Substitutions in a minibinder against an archaeal YgiT-type zinc finger protein

Target sequence: MEKCDECKTGTIQNKEVEYILLGKNLGQYPAMVCNSCGQTLYTADVLDQVEAKARKLGIWGLAAKTRIGTSGNALDVKLPKAITNFLKLEKGQEVLIEPVDEKRFQVAIIR

Starting binder sequence: NFHFTDLKKGKGYANLNPKQPIHQEERHMLAKRILRIIEKIGNASPEEAKALKKELKSLIKEFQALQ

The predicted pose of the binder on its target:
Amino acid sequence: MEKCDECKTGTIQNKEVEYILLGKNLGQYPAMVCNSCGQTLYTADVLDQVEAKARKLGIWGLAAKTRIGTSGNALDVKLPKAITNFLKLEKGQEVLIEPVDEKRFQVAIIR
Amino acid sequence: NFHFTDLKKGKGYANLNPKQPIHQEERHMLAKRILRIIEKIGNASPEEAKALKKELKSLIKEFQALQ
């Protein structure tokens, strides 16, 4: 067992861990985990397996680059269909829009 | 971030915290690219390894900039 090089106090252990993507459990995968700080280390082969599972579930590649547009006198952004389908959004859904920092804002769905 | 056991043996590991809320896919793909370059370095000639190490250094900086 190796000492964790991130926290310098824990021990790296081999274990099966759950991989969560967009709130979905993709299953368990072998990883090396620090028993103190929780650092989780993956091999390239495991990352391939995670990606393959995400593709099967239809949740890979949902991020999309787009541009700010306009609607009348206001700015807008069109929500890609893949994202609205994943979030199950419909016209009229109440949301809260707020800035996160100078580069980002977020939209929270109010349910 | 990245933990390399031995560049000459081409073995490395990526620290991906699946609880991070943004850039998950981008971090995943970049981490995988970095790990595959490390594998190539382990079998590369000195000239190939030099170019790969330069690319590796740039990609690691890019990965760190994502979080």

All structures and binding outcomes described here were predicted from models of the complex, not measured.

1. Changing binder Thr5 to Pro and Gln24 to Arg improved predicted binding. Pro5, in a loop, brushed target Glu2, whereas threonine had made no steady contact. Arg24, in the first helix, lay against target Leu21 as glutamine had. Binder His3 gained a hydrogen bond to target Glu2. Both substitutions were carried forward, although their contributions could not be separated.

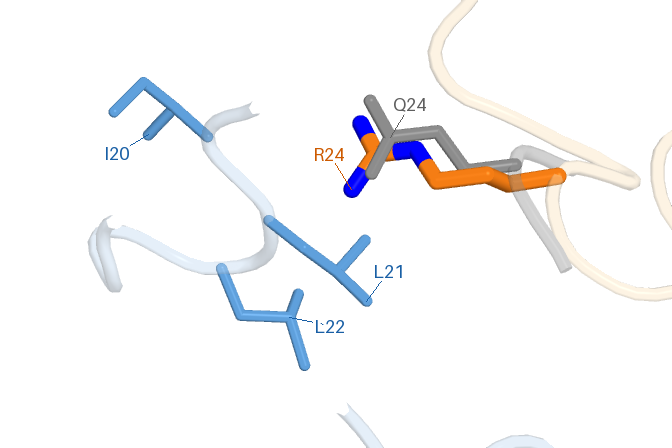
Gln24 to Arg near target Ile20, Leu21 and Leu22, with the old side chain in gray, the new one in orange and target residues in blue. These views use one predicted model apiece and draw its polar contacts as dashes; the discussion ignores those that don't recur across predictions.

2. Arg24 to Leu was predicted to strengthen binding. Arginine had rested on target Leu21, while leucine only grazed Leu21 and Tyr19, and binder Pro18 now packed against target Tyr19. A nonpolar side chain may suit these hydrophobic neighbors better than a charged one. This mutant became the best design so far.

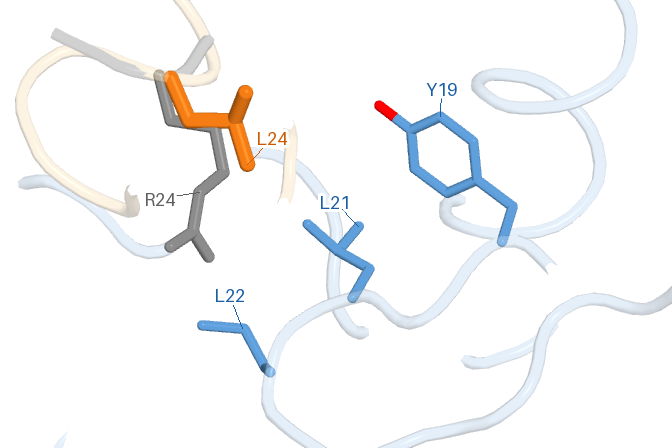
Arg24 to Leu near target Tyr19, Leu21 and Leu22.

3. Pro5 to His with Ala14 to Gly was far inferior by the score and was discarded. His5 lost the light contact with target Glu2. In the binder's second strand, Ala14 had formed a backbone hydrogen bond with target Tyr42, whereas Gly14 merely skimmed target Thr40 and Leu41. Binder Tyr13 took over that bond but lost its packing on target Met32 and Leu41. The flexibility of glycine may have unsettled the strand pairing.

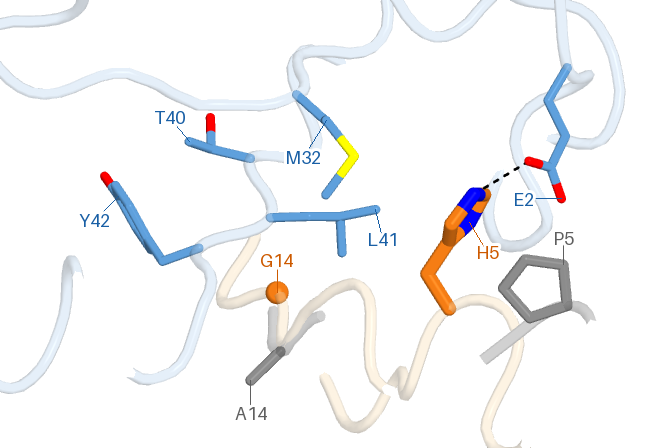
Ala14 to Gly and Pro5 to His, with target Glu2, Met32, Thr40, Leu41 and Tyr42.

4. Two loop substitutions, Lys11 to Asp and Pro18 to Phe, greatly reduced predicted binding and were not kept. Neither residue at position 11 made steady contact. Pro18 had packed against target Tyr19, but the larger Phe18 found no lasting partner. Losing that contact, or the rigidity of proline, could account for the result, although Asp11 may also have contributed.

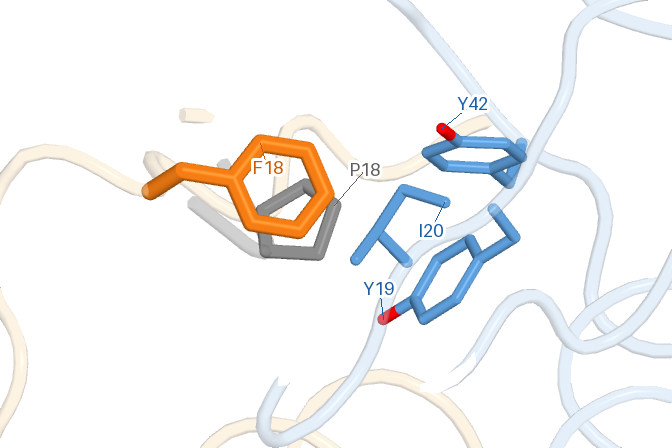
Pro18 to Phe near target Tyr19, Ile20 and Tyr42.

5. Leu16 to Phe, in the loop after the second strand, was predicted to be deleterious, and leucine was retained. Both side chains packed against target Tyr42, and Phe16 added a backbone hydrogen bond with target Thr40. The contacts did not explain the decline.

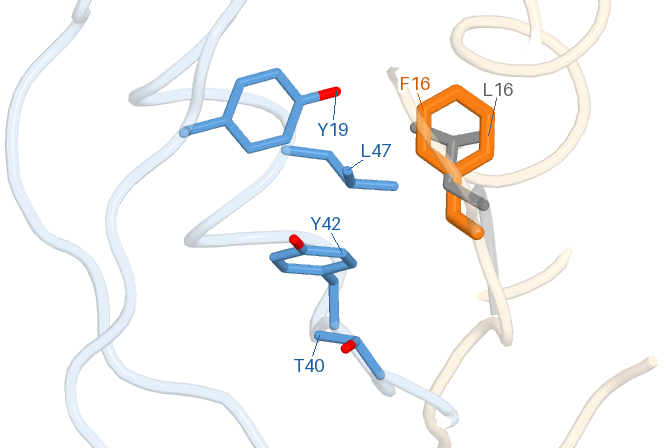
Leu16 to Phe among target Tyr19, Thr40, Tyr42 and Leu47.

6. Asn1 to Gln, Phe2 to Tyr and Glu25 to Asp together were predicted to weaken binding sharply and were dropped. Positions 1 and 2 had at most marginal contacts before and after. Glu25, in the first helix, had packed against target Trp60 and hydrogen-bonded to both Trp60 and the backbone of Gly61. Asp25 only brushed that target loop. Being one methylene shorter, it probably could not reach these partners, although the substitution was not tested alone.

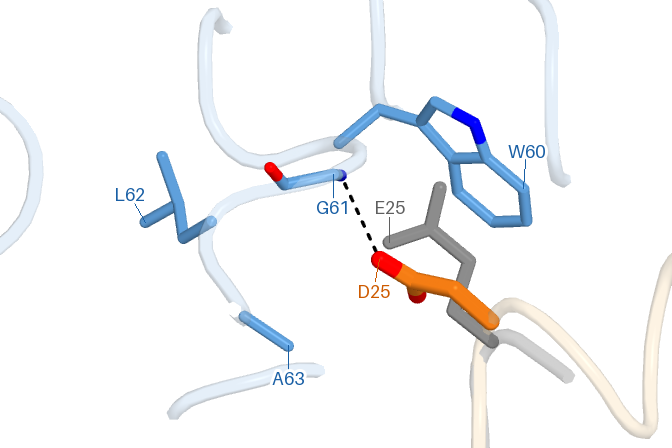
Glu25 to Asp beside target Trp60, Gly61, Leu62 and Ala63.

7. Gln20 to Asn left predicted binding essentially unchanged and was not adopted. Neither loop residue engaged the target steadily. Gains elsewhere, including a hydrogen bond from binder Asn15 to the backbone of target Thr40, came with lost packing on target Arg104 and Glu51.

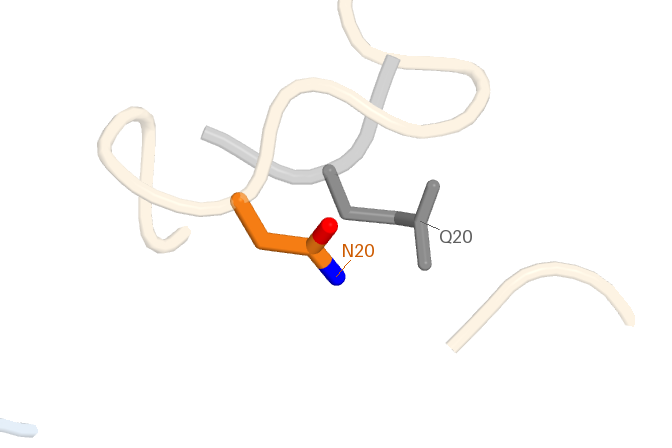
Gln20 to Asn, with no target residue close enough to be drawn.

8. Leu16 to Val was inferior by the score and was set aside. Valine kept the packing on target Tyr42 and added target Leu47, but binder Pro18 and Met29 lost contact with target Tyr19 and Glu51, respectively. Since the binder's first strand also gained contacts, no clear cause emerged.

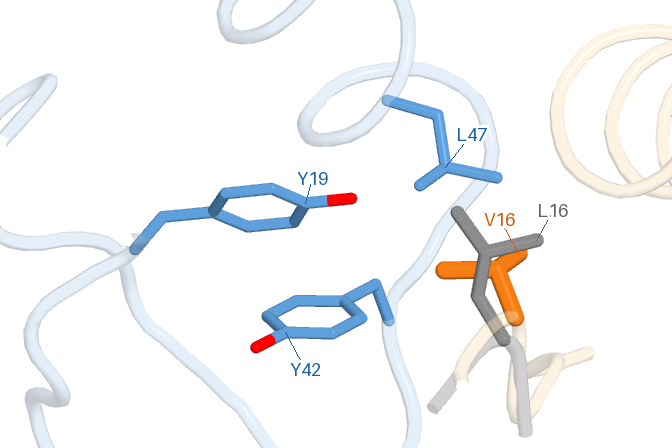
Leu16 to Val near target Tyr19, Tyr42 and Leu47.

9. Combining Pro5 to Ala, Tyr13 to Arg and Leu24 to Met was predicted to be strongly deleterious, and none was kept. Tyr13 had lain across target Met32, Leu41, Tyr42 and Thr43. Arg13 retained all but Thr43, yet placed a charge on a largely nonpolar patch that probably suits an aromatic ring better. Ala5 and Met24 also lost the light contacts of their predecessors, so the cost may have been shared.

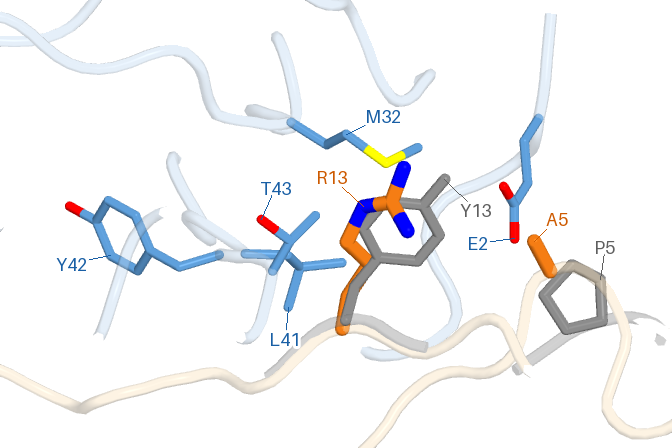
Tyr13 to Arg and Pro5 to Ala, with target Glu2, Met32, Leu41, Tyr42 and Thr43.

10. His28 to Trp, Met29 to Arg and Lys32 to Tyr, all in the first helix, reduced predicted binding substantially and were rejected. Trp28 preserved packing on target Leu47, Val50 and Trp60 and added Tyr19, but lost the hydrogen bond to the Leu47 backbone. Arg29 gave up the contacts of methionine with target Glu51 and Trp60. Tyr32 hydrogen-bonded to target Asp48, but being uncharged, it could not replace the salt bridges of lysine to Asp48 and Glu51. Any of these losses could have mattered.

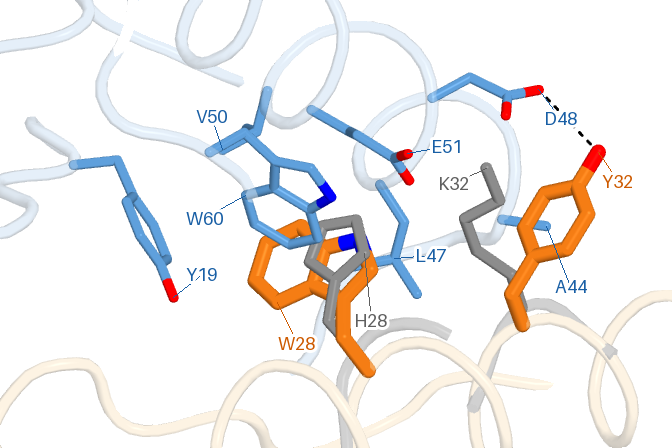
His28 to Trp and Lys32 to Tyr, with target Tyr19, Ala44, Leu47, Asp48, Val50, Glu51 and Trp60.

11. Met29 to Tyr with Arg36 to Met was predicted to weaken binding and was not retained. Tyr29 kept the packing on target Glu51 and Trp60 and added hydrogen bonds to both and to Arg55. Arg36 had rested on target Ala44 and formed salt bridges with Asp45 and Asp48, whereas Met36 made no steady contact. Losing the positive charge beside this acidic helix plausibly outweighed the new bonds.

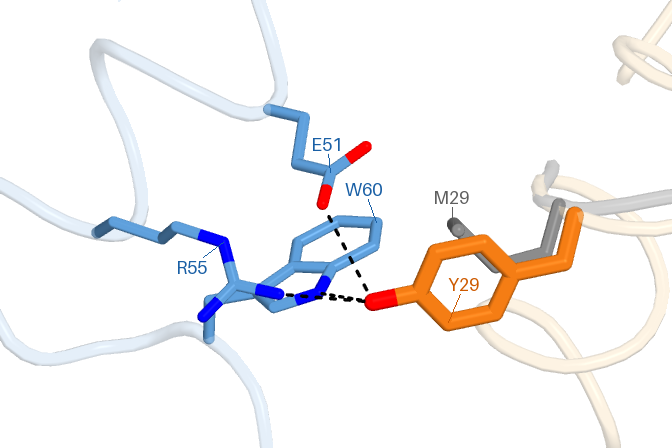
Met29 to Tyr near target Glu51, Arg55 and Trp60.

12. Pro5 to Phe with Asn15 to Ala was predicted to be neutral, leaving the best design so far in place. Phe5 lost the slight contact with target Glu2. Ala15 still lay against target Gln39 but lacked the hydrogen bond of asparagine. New packing of binder Phe4 on target Ile12 and Leu41 may have compensated.

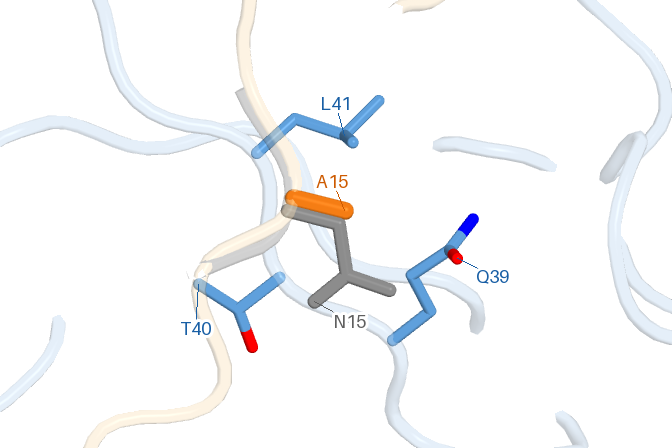
Asn15 to Ala beside target Gln39, Thr40 and Leu41.

13. With His28 to Ala alone, predicted binding was greatly reduced, so histidine stayed. Its ring had packed against target Leu47, Val50 and Trp60 and hydrogen-bonded to the Leu47 backbone. Alanine scarcely reached Leu47 and Trp60. This site appeared to need a side chain combining bulk with a suitably placed polar group.

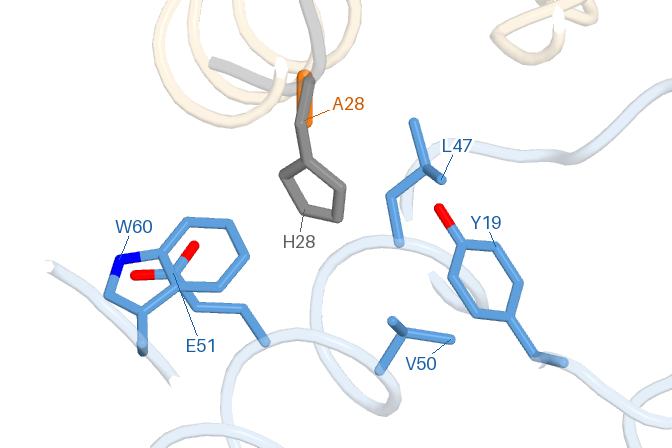
His28 to Ala among target Tyr19, Leu47, Val50, Glu51 and Trp60.

14. The mutant carrying His3 to Trp, Glu25 to Asp and Glu39 to Leu was far inferior by the score and was discarded. Previously, His3 had engaged target Glu2 and Leu41, Glu25 had held target Trp60 and Gly61, and Glu39 had sat near the like-charged target Asp45. The mutant could not be placed reliably on the target, so its contacts were unknown.

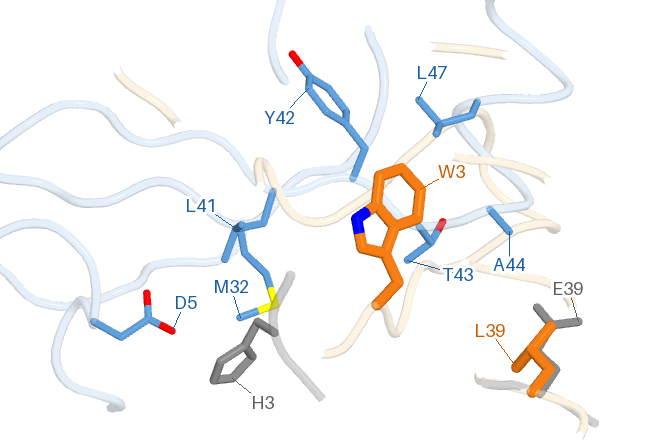
His3 to Trp and Glu39 to Leu, laid onto the earlier design's pose, with target Asp5, Met32, Leu41, Tyr42, Thr43, Ala44 and Leu47.

15. Leu16 to Phe with Glu39 to Gln was predicted to weaken binding greatly and was not kept. Phe16 packed against target Tyr42 as leucine had. Gln39 removed the negative charge near target Asp45 but made no steady contact. The decline exceeded that with Phe16 alone, so relieving the apparent repulsion did not help here, for reasons the contacts did not reveal.

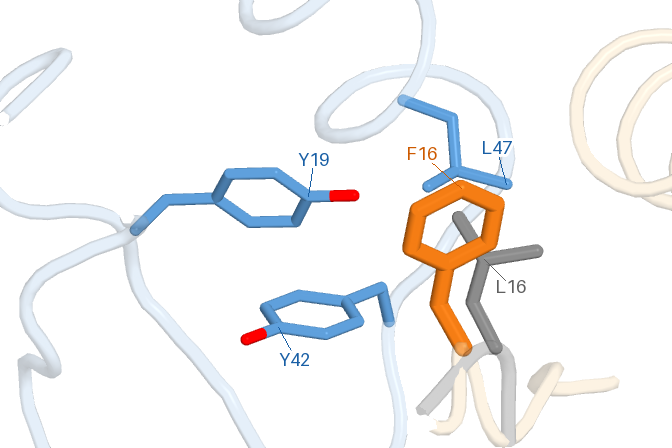
Leu16 to Phe near target Tyr19, Tyr42 and Leu47.

16. Ala14 to Gly, Glu25 to Asn and Arg36 to Ile were jointly predicted to be highly deleterious and were dropped. The original residues had supplied backbone pairing with target Tyr42, hydrogen bonds to target Trp60 and Gly61, and salt bridges to target Asp45 and Asp48, respectively. No dependable binding position was found, perhaps because three anchoring sites were altered at once.

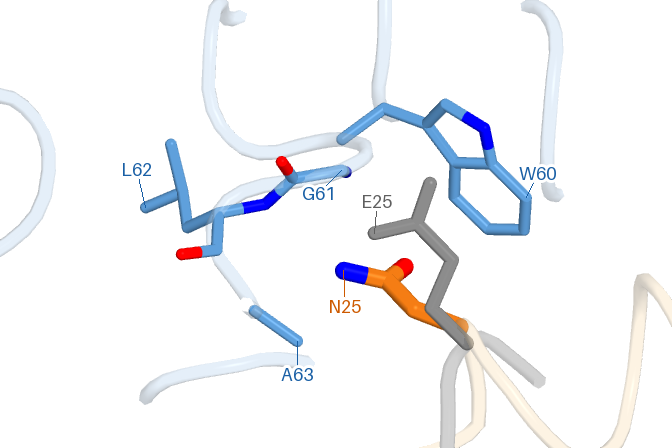
Glu25 to Asn beside target Trp60, Gly61, Leu62 and Ala63.

17. Leu16 to Val, Gln20 to Asn and Ser58 to Lys together were predicted to be beneficial, and all were carried forward. Position 16 shifted its packing from target Tyr42 to Leu47. Positions 20 and 58, the latter in the second helix, made no steady contact before or after. Binder His28 exchanged its hydrogen bond to the target Leu47 backbone for one to Tyr19, while binder Lys11 and Asn15 gained packing on target Thr43 and Leu41, respectively. Val16 alone had been inferior and Asn20 neutral, so the gain presumably arose from Lys58 or from the combination.

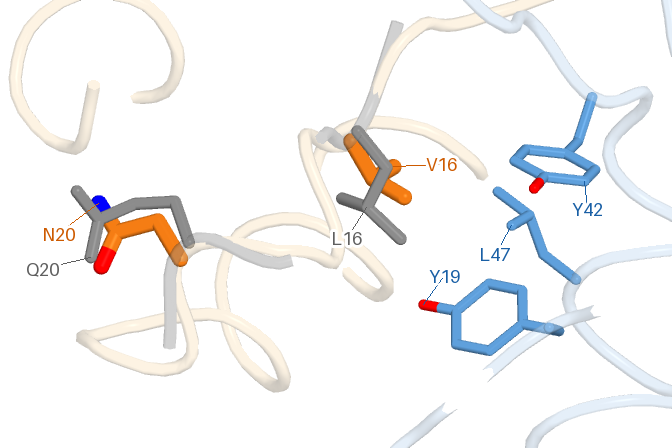
Leu16 to Val and Gln20 to Asn, with target Tyr19, Tyr42 and Leu47.

18. After Ile37 to Leu and Gln64 to Lys, predicted binding was about the same, and neither was adopted. Both helical positions lacked steady target contacts before and after, although binder Lys11 lost its packing on target Thr43.

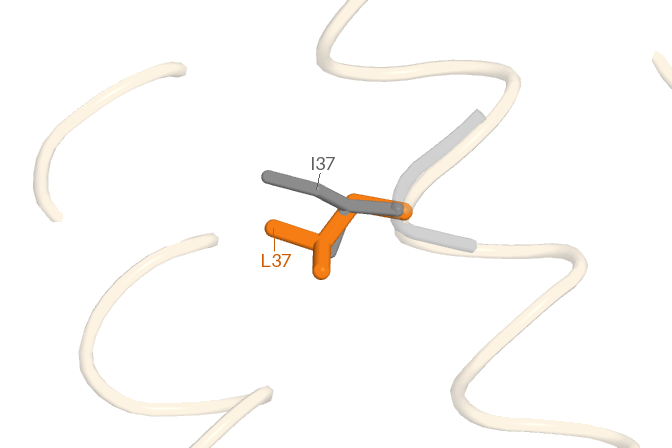
Ile37 to Leu, with no target residue close enough to be drawn.

The best design overall was mutant 17, which carried Pro5, Val16, Asn20, Leu24 and Lys58. It was far superior to the starting binder by the score, and its interface was modeled with confidence.

Final binder sequence: NFHFPDLKKGKGYANVNPKNPIHLEERHMLAKRILRIIEKIGNASPEEAKALKKELKKLIKEFQALQ

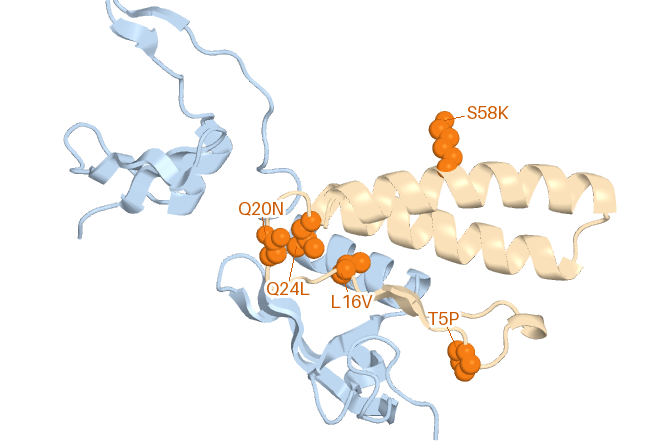
The final complex, with the target in pale blue, the binder in pale orange and side chains that differ from the start as orange spheres.

The predictions favored a binder that engaged the target with both a strand and a helix. In the strand, Ala14 paired with the backbone of target Tyr42, and aromatic Tyr13 covered target Met32 and Leu41 to Thr43. In the following loop, Pro18 met target Tyr19, and an aliphatic residue was preferred at position 16, valine only in combination. In the helix, leucine was favored over arginine at position 24, the long acidic Glu25 reached target Trp60 and Gly61, and His28 provided packing and hydrogen bonds among target Tyr19, Leu47, Val50, Glu51 and Trp60. Nonpolar Leu35 rested on target Thr43 and Ala44, and positively charged Lys32 and Arg36 complemented target Asp45, Asp48 and Glu51.

Single substitutions argued against alanine at binder position 28 and phenylalanine at position 16. Combined substitutions also suggested, less certainly, avoiding glycine at 14, a shorter side chain at 25, replacement of Tyr13 or Pro18, and loss of positive charge at 32 or 36.